Designing a nanobody against a YcxB-like protein

A lone aspartate supplies the only acidic side chain in a site built largely from β-strands and rich in aromatic and aliphatic residues. The site belongs to the target, a YcxB-like protein domain-containing protein from Bacillaceae, and the sequence shown may be just one domain of it.

Target: MLCSHSYLKVDRRIEDNEQVYEENEQFIRMYHDRITTASDIFYLKDVLDITFKNMSGKKGFLYLHTTRGVYPYLTHEKPDRILQVYKEIKK

Starting nanobody: QLQLVESGGGLVQAGGSLRLSCTASGSTDVMGWFRQGPGKEREFVASIMWDGDKQYYVDSVKGRFTISRDNAKNTLYLQMNSLKSEDTAVYYCAALGEFSVNPYNHWGKGTRVTVSS

Structure prediction before any mutation:
Amino acid sequence: MLCSHSYLKVDRRIEDNEQVYEENEQFIRMYHDRITTASDIFYLKDVLDITFKNMSGKKGFLYLHTTRGVYPYLTHEKPDRILQVYKEIKK
Amino acid sequence: QLQLVESGGGLVQAGGSLRLSCTASGSTDVMGWFRQGPGKEREFVASIMWDGDKQYYVDSVKGRFTISRDNAKNTLYLQMNSLKSEDTAVYYCAALGEFSVNPYNHWGKGTRVTVSS
């Protein structure tokens, strides 16, 4: 594992006829050949770019731009290490 | 709540061009195009960030397709040039709503493109 960064995974369920939102800490993990998340594996050859949109303070969205589409990840901290490692691998 | 309406599909000969349009009813962080060819799974074609600075393409369309947007009209475009028979598909407009935590949570109904050889 080259680096990791935490994100907040928000899930919606129906319990007792009500909508319930669950928030769970999960991790984006970068390896030489892939990026893994709670729900997905993206091989780096299929990752076109990684960008970050600041929301407020250090909080914002990390976007994985992939051949399967764009995947957003809500982060509490700017993912500087992931962004740096991706640039080094992509060069 | 967010509505996406595509237009511009049709029948075209190989080597020809078409321009697809998609009008959005509200703000989006990302918009893009996907397509589903006969007997195939839906695949990514192109996407563009709200600020327009970055565009992304699948390799098979680079140099032939151009994604763009007109923020004054809330409209996404796909200019398709040098069309090939393998470009035959239903093309779907998709959008990632502003600050959404789910990938592409809004979809259009699709517009059909048929490329004859």

All structures and effects described here are computed predictions, plausible but untested. Residues are numbered sequentially along each chain, not by an antibody scheme.

At the start, binder K54 and Y56 meet that aspartate, target D49, while binder D29 pairs with target K53. Binder M49 rests on target Y63 and H65, and the binder loop from L96 to Y104 covers a mostly nonpolar patch that includes target F61, V70 and P72. Each mutant is made from the best design so far and compared with it.

1. M49V+Y104N leaves predicted binding about the same. Valine loses methionine's contact with target Y63 and only grazes H65, while asparagine gives up tyrosine's packing on target G69 and V70. New contacts elsewhere, including binder V30 on target H65, may compensate. The starting design stays.

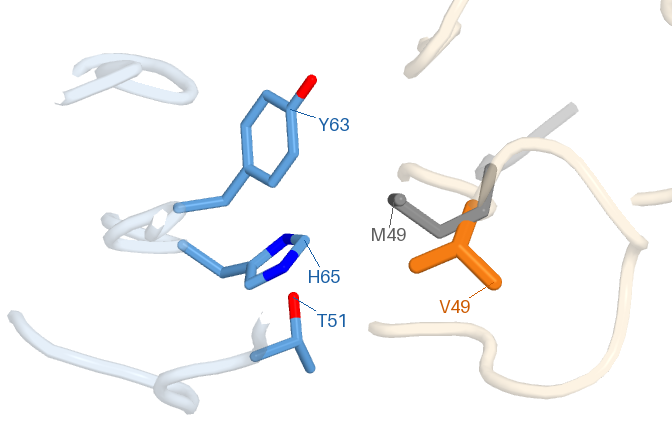
M49V beside target T51, Y63 and H65, with the old side chain gray, the new one orange and target residues blue. In every panel, a dashed line is a polar contact in that particular model; only those that persist from model to model count as bonds in the text.

2. N102R+Y104F makes no clear difference to predicted binding and is not kept. Phenylalanine covers target G69 and V70 as tyrosine does, suggesting that the hydroxyl is dispensable. Arginine trades a faint contact with target P72 for a place near the like charge of target R12.

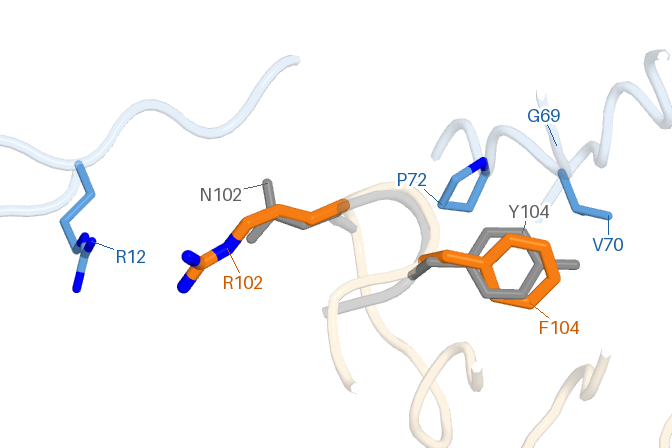
N102R+Y104F with target R12, G69, V70 and P72.

3. With F99G+V101T, predicted binding holds steady. Glycine loses phenylalanine's packing on target K53 and M55 and hardly reaches F61. Threonine keeps valine's contacts with target V10 and F61 but not L74. The ring at binder position 99 seems to matter less than its contacts imply. Neither swap is kept.

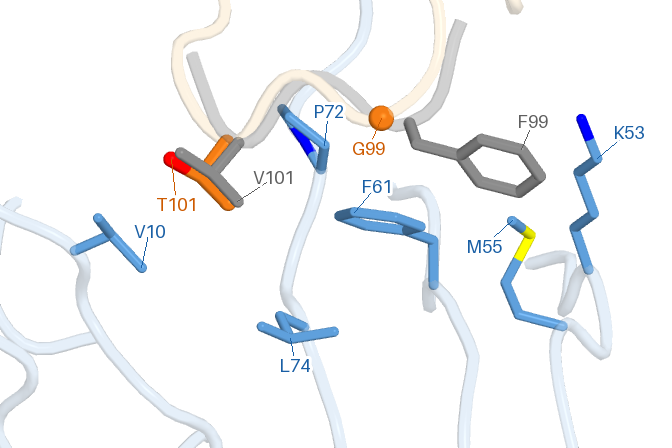
F99G+V101T with target V10, K53, M55, F61 and L74.

4. Y56I+S100K gives a predicted loss and is dropped. Isoleucine still lies against target L48, D49 and H65 but lacks tyrosine's hydrogen bond to D49. Lysine, like the serine before it, only brushes target F61. The missing bond is a plausible cause, though the two swaps are not separated.

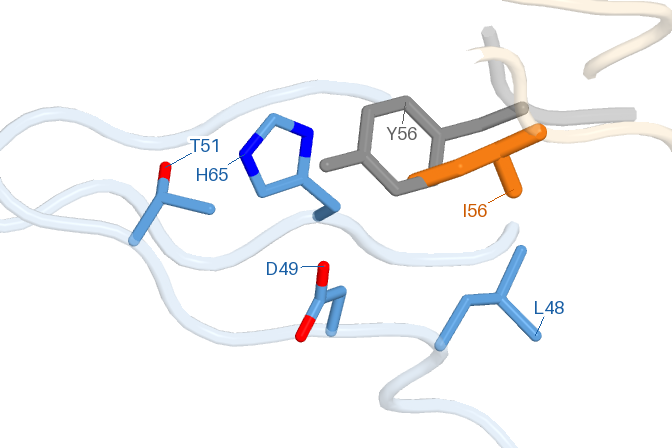
Y56I with target L48, D49, T51 and H65.

5. F99L+V101T is neutral for predicted binding, so the starting design remains. Leucine retains the contacts with target M55 and F61 but not K53, and threonine holds F61 while releasing V10 and L74. This part of the interface apparently tolerates lighter packing.

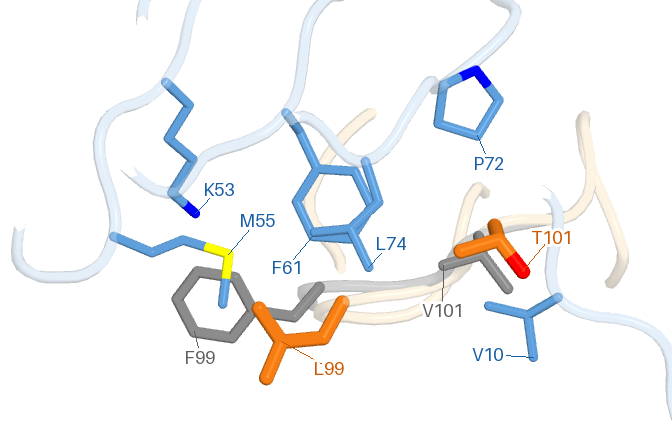
F99L+V101T with target V10, K53, M55, F61 and L74.

6. For D53G+Y104I, predicted binding is stronger, and this mutant becomes the best design so far. The contacts do not explain the gain. Binder position 53 has no lasting target contact before or after, and isoleucine merely grazes target V70, where tyrosine covers both G69 and V70. Glycine might ease the shape of its loop, but neither swap can be credited alone.

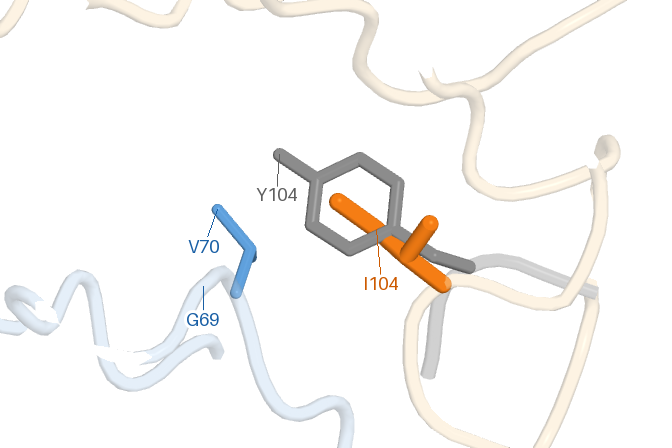
Y104I with target G69 and V70.

7. K54V brings a large predicted loss and is discarded. Lysine forms a salt bridge with target D49, whereas the short, uncharged valine makes no stable contact. Since this swap comes alone, the lost polar pairing is the likely cause. New packing of binder W50 on target K53 does not make up for it.

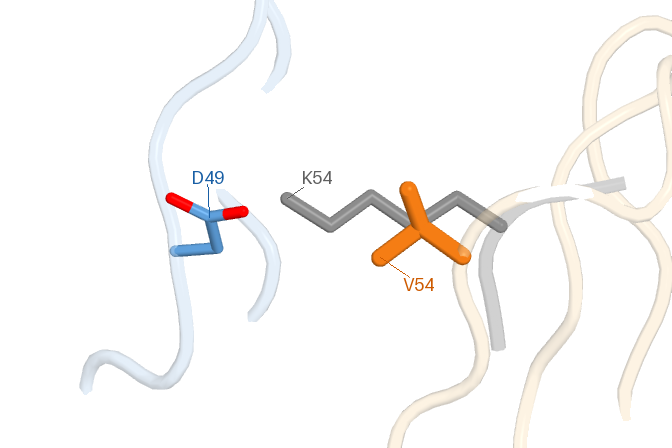
K54V with target D49.

8. D51A+N102F leaves predicted binding roughly level and is set aside. Alanine removes a salt bridge between binder D51 and target K53, while phenylalanine exchanges a light touch on target P72 for packing on V10. The effects may cancel, or both may be small.

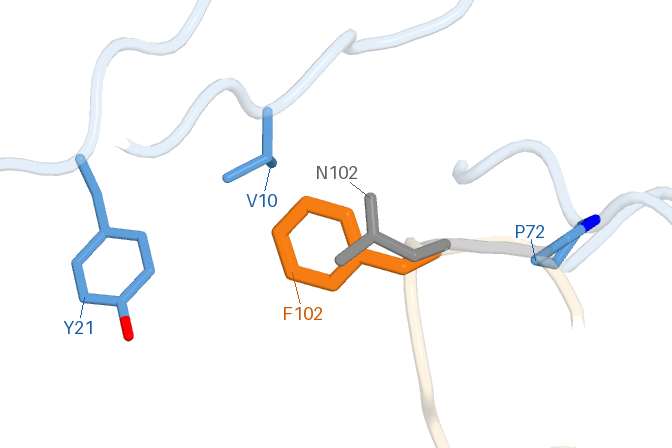
N102F with target V10, Y21 and P72.

9. N102R alone yields neither a predicted gain nor a loss, and is not kept. In place of asparagine's glancing contact with target P72, arginine forms a salt bridge with target D11. The neighboring positive charge of target R12 may offset the benefit.

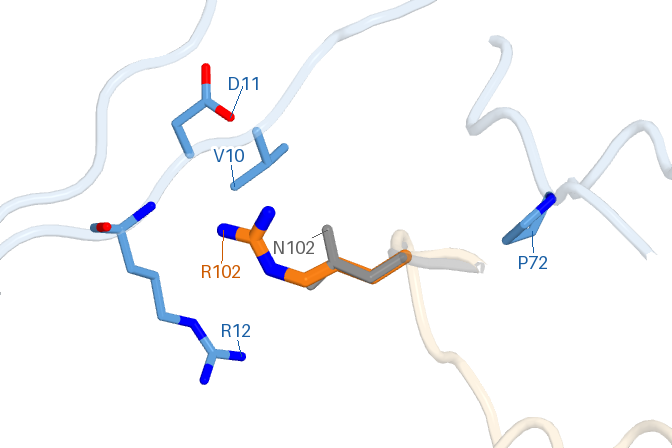
N102R with target V10, D11, R12 and P72.

10. With M49F+P103M, predicted binding is much weaker, and both swaps are dropped. Phenylalanine meets target T51, Y63 and H65, as the old side chain does, while binder position 103 shifts from target Y71 to P72. The rigid ring may fit poorly, or losing proline may loosen the loop; this mutant cannot distinguish the two.

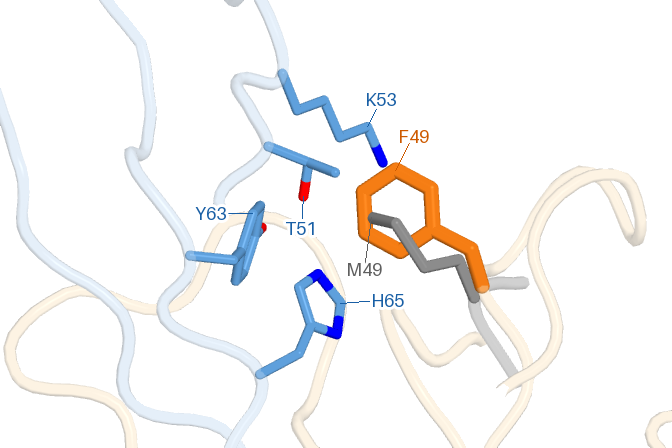
M49F with target T51, K53, Y63 and H65.

11. G52N+L96I produces a predicted gain, and both swaps are carried forward. Leucine lies on target Y63 and P72, whereas isoleucine lies on V70 and P72. Binder position 52 makes no consistent contact either way. Elsewhere, binder V30 picks up target Y63 and binder F44 settles on target R68 and G69, although binder D29 loses its hydrogen bond to Y63. The β-branched side chain may improve the seating, but a contribution from asparagine cannot be excluded.

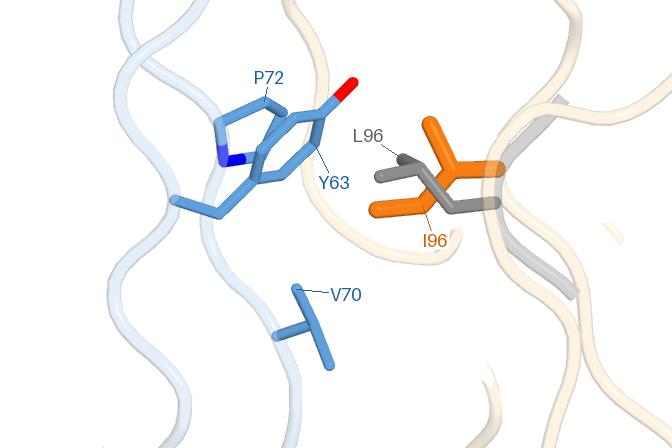
L96I with target Y63, V70 and P72.

12. D51Q+P103L causes a large predicted loss and is rejected. Glutamine gives up aspartate's packing and salt bridge with target K53, and leucine contacts target P72 instead of Y71. Mutant 8 loses the same bridge at no clear cost, and mutant 10 also replaces binder P103, so suspicion falls on the missing proline.

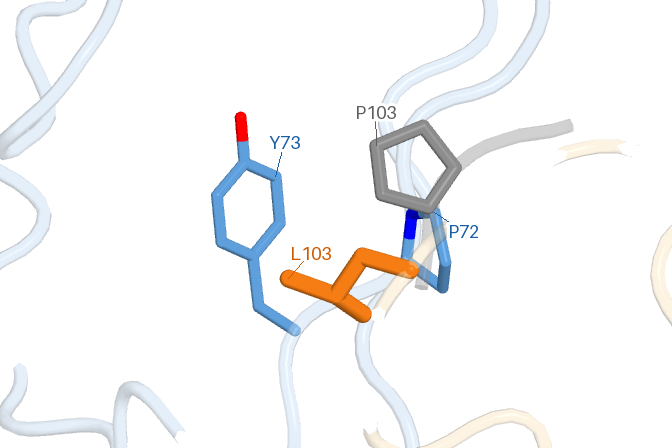
P103L with target P72 and Y73, the old binder laid onto the new pose.

13. I104F makes predicted binding stronger and gives a new best design so far. Where isoleucine scarcely reaches target V70, phenylalanine rests on both G69 and V70. Glycine leaves the target backbone exposed, which probably suits a flat ring. The benefit may depend on context, since mutants 1 and 6 remove a ring here, alongside other swaps, without a predicted loss.

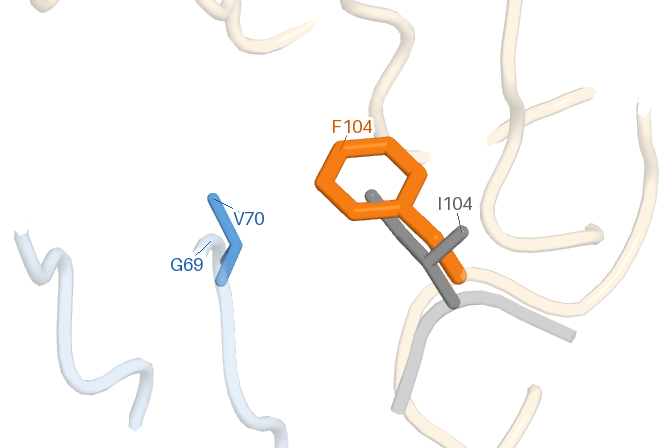
I104F with target G69 and V70.

14. After K54H+V101M, predicted binding is about as before, and neither swap is kept. Histidine loses the salt bridge to target D49, while methionine adds target V10 to valine's contacts with F61 and L74. The bridge is therefore not always required. The extra packing may compensate, or histidine may suit position 54 better than valine does.

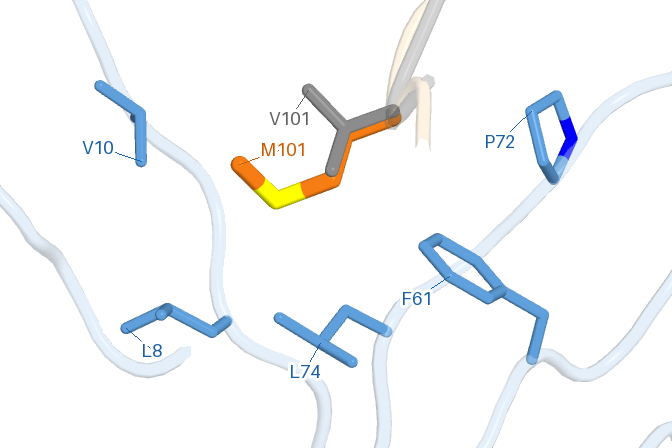
V101M with target L8, V10, F61, P72 and L74.

15. Y56W has little effect on predicted binding, and tyrosine stays. Tryptophan preserves both the packing on target L48, D49 and H65 and the hydrogen bond to D49. Read beside mutant 4, this suggests that the position suits an aromatic hydrogen-bond donor.

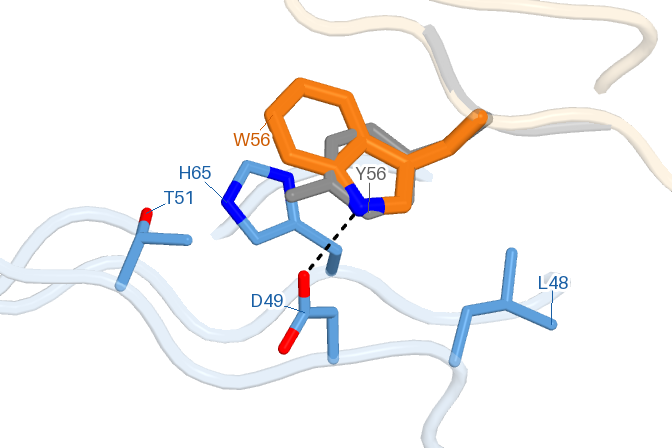
Y56W with target L48, D49, T51 and H65.

16. G97P+F99G roughly matches the best design so far in predicted binding and does not replace it. Binder position 97 has no persistent target contact as glycine or proline. At position 99, packing on target M55 gives way to a faint touch on F61, again suggesting that this ring contributes little.

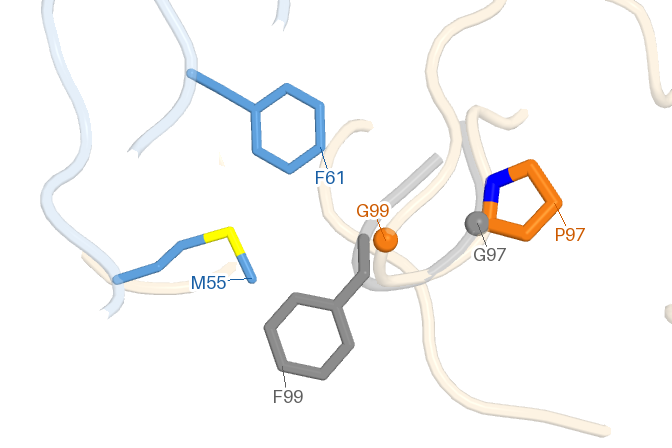
G97P+F99G with target M55 and F61.

17. F99G+V101I leaves predicted binding essentially unchanged and is not adopted. Glycine again lets go of target M55, while isoleucine reaches target V10 as well as F61 and L74. This nonpolar patch accepts the larger side chain, but the pair brings no net benefit.

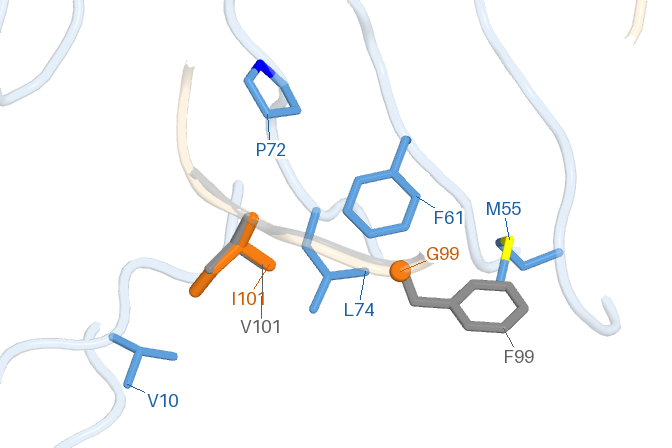
F99G+V101I with target V10, M55, F61 and L74.

The best design overall is mutant 13, which differs from the start by G52N+D53G+L96I+Y104F. Its predicted binding is much stronger than the starting nanobody's, and its interface is modelled with confidence.

Final nanobody: QLQLVESGGGLVQAGGSLRLSCTASGSTDVMGWFRQGPGKEREFVASIMWDNGKQYYVDSVKGRFTISRDNAKNTLYLQMNSLKSEDTAVYYCAAIGEFSVNPFNHWGKGTRVTVSS

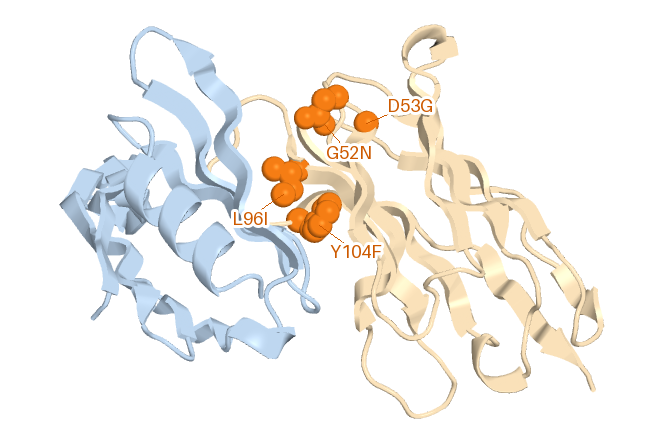
The final complex, with the target pale blue, the binder pale orange and side chains that differ from the start as orange spheres.

The predictions favor a binder that gives target D49 polar partners: lysine at binder position 54, and an aromatic donor, tyrosine or tryptophan, at 56. Along target G69 to P72, they favor close nonpolar packing from binder F104, P103 and I96, the last tested only together with N52. Binder N52 and G53 each accompany a predicted gain without lasting target contact, so their roles remain uncertain. Binder D29, V30, F44, M49 and V58 also line the interface, but their separate contributions are untested.

Binder positions 99, 101 and 102 tolerate varied side chains, with no predicted gain from those tried. The changes to avoid are valine at 54 and, on the less direct evidence of paired swaps, replacing P103, putting phenylalanine at 49 or removing the aromatic donor at 56.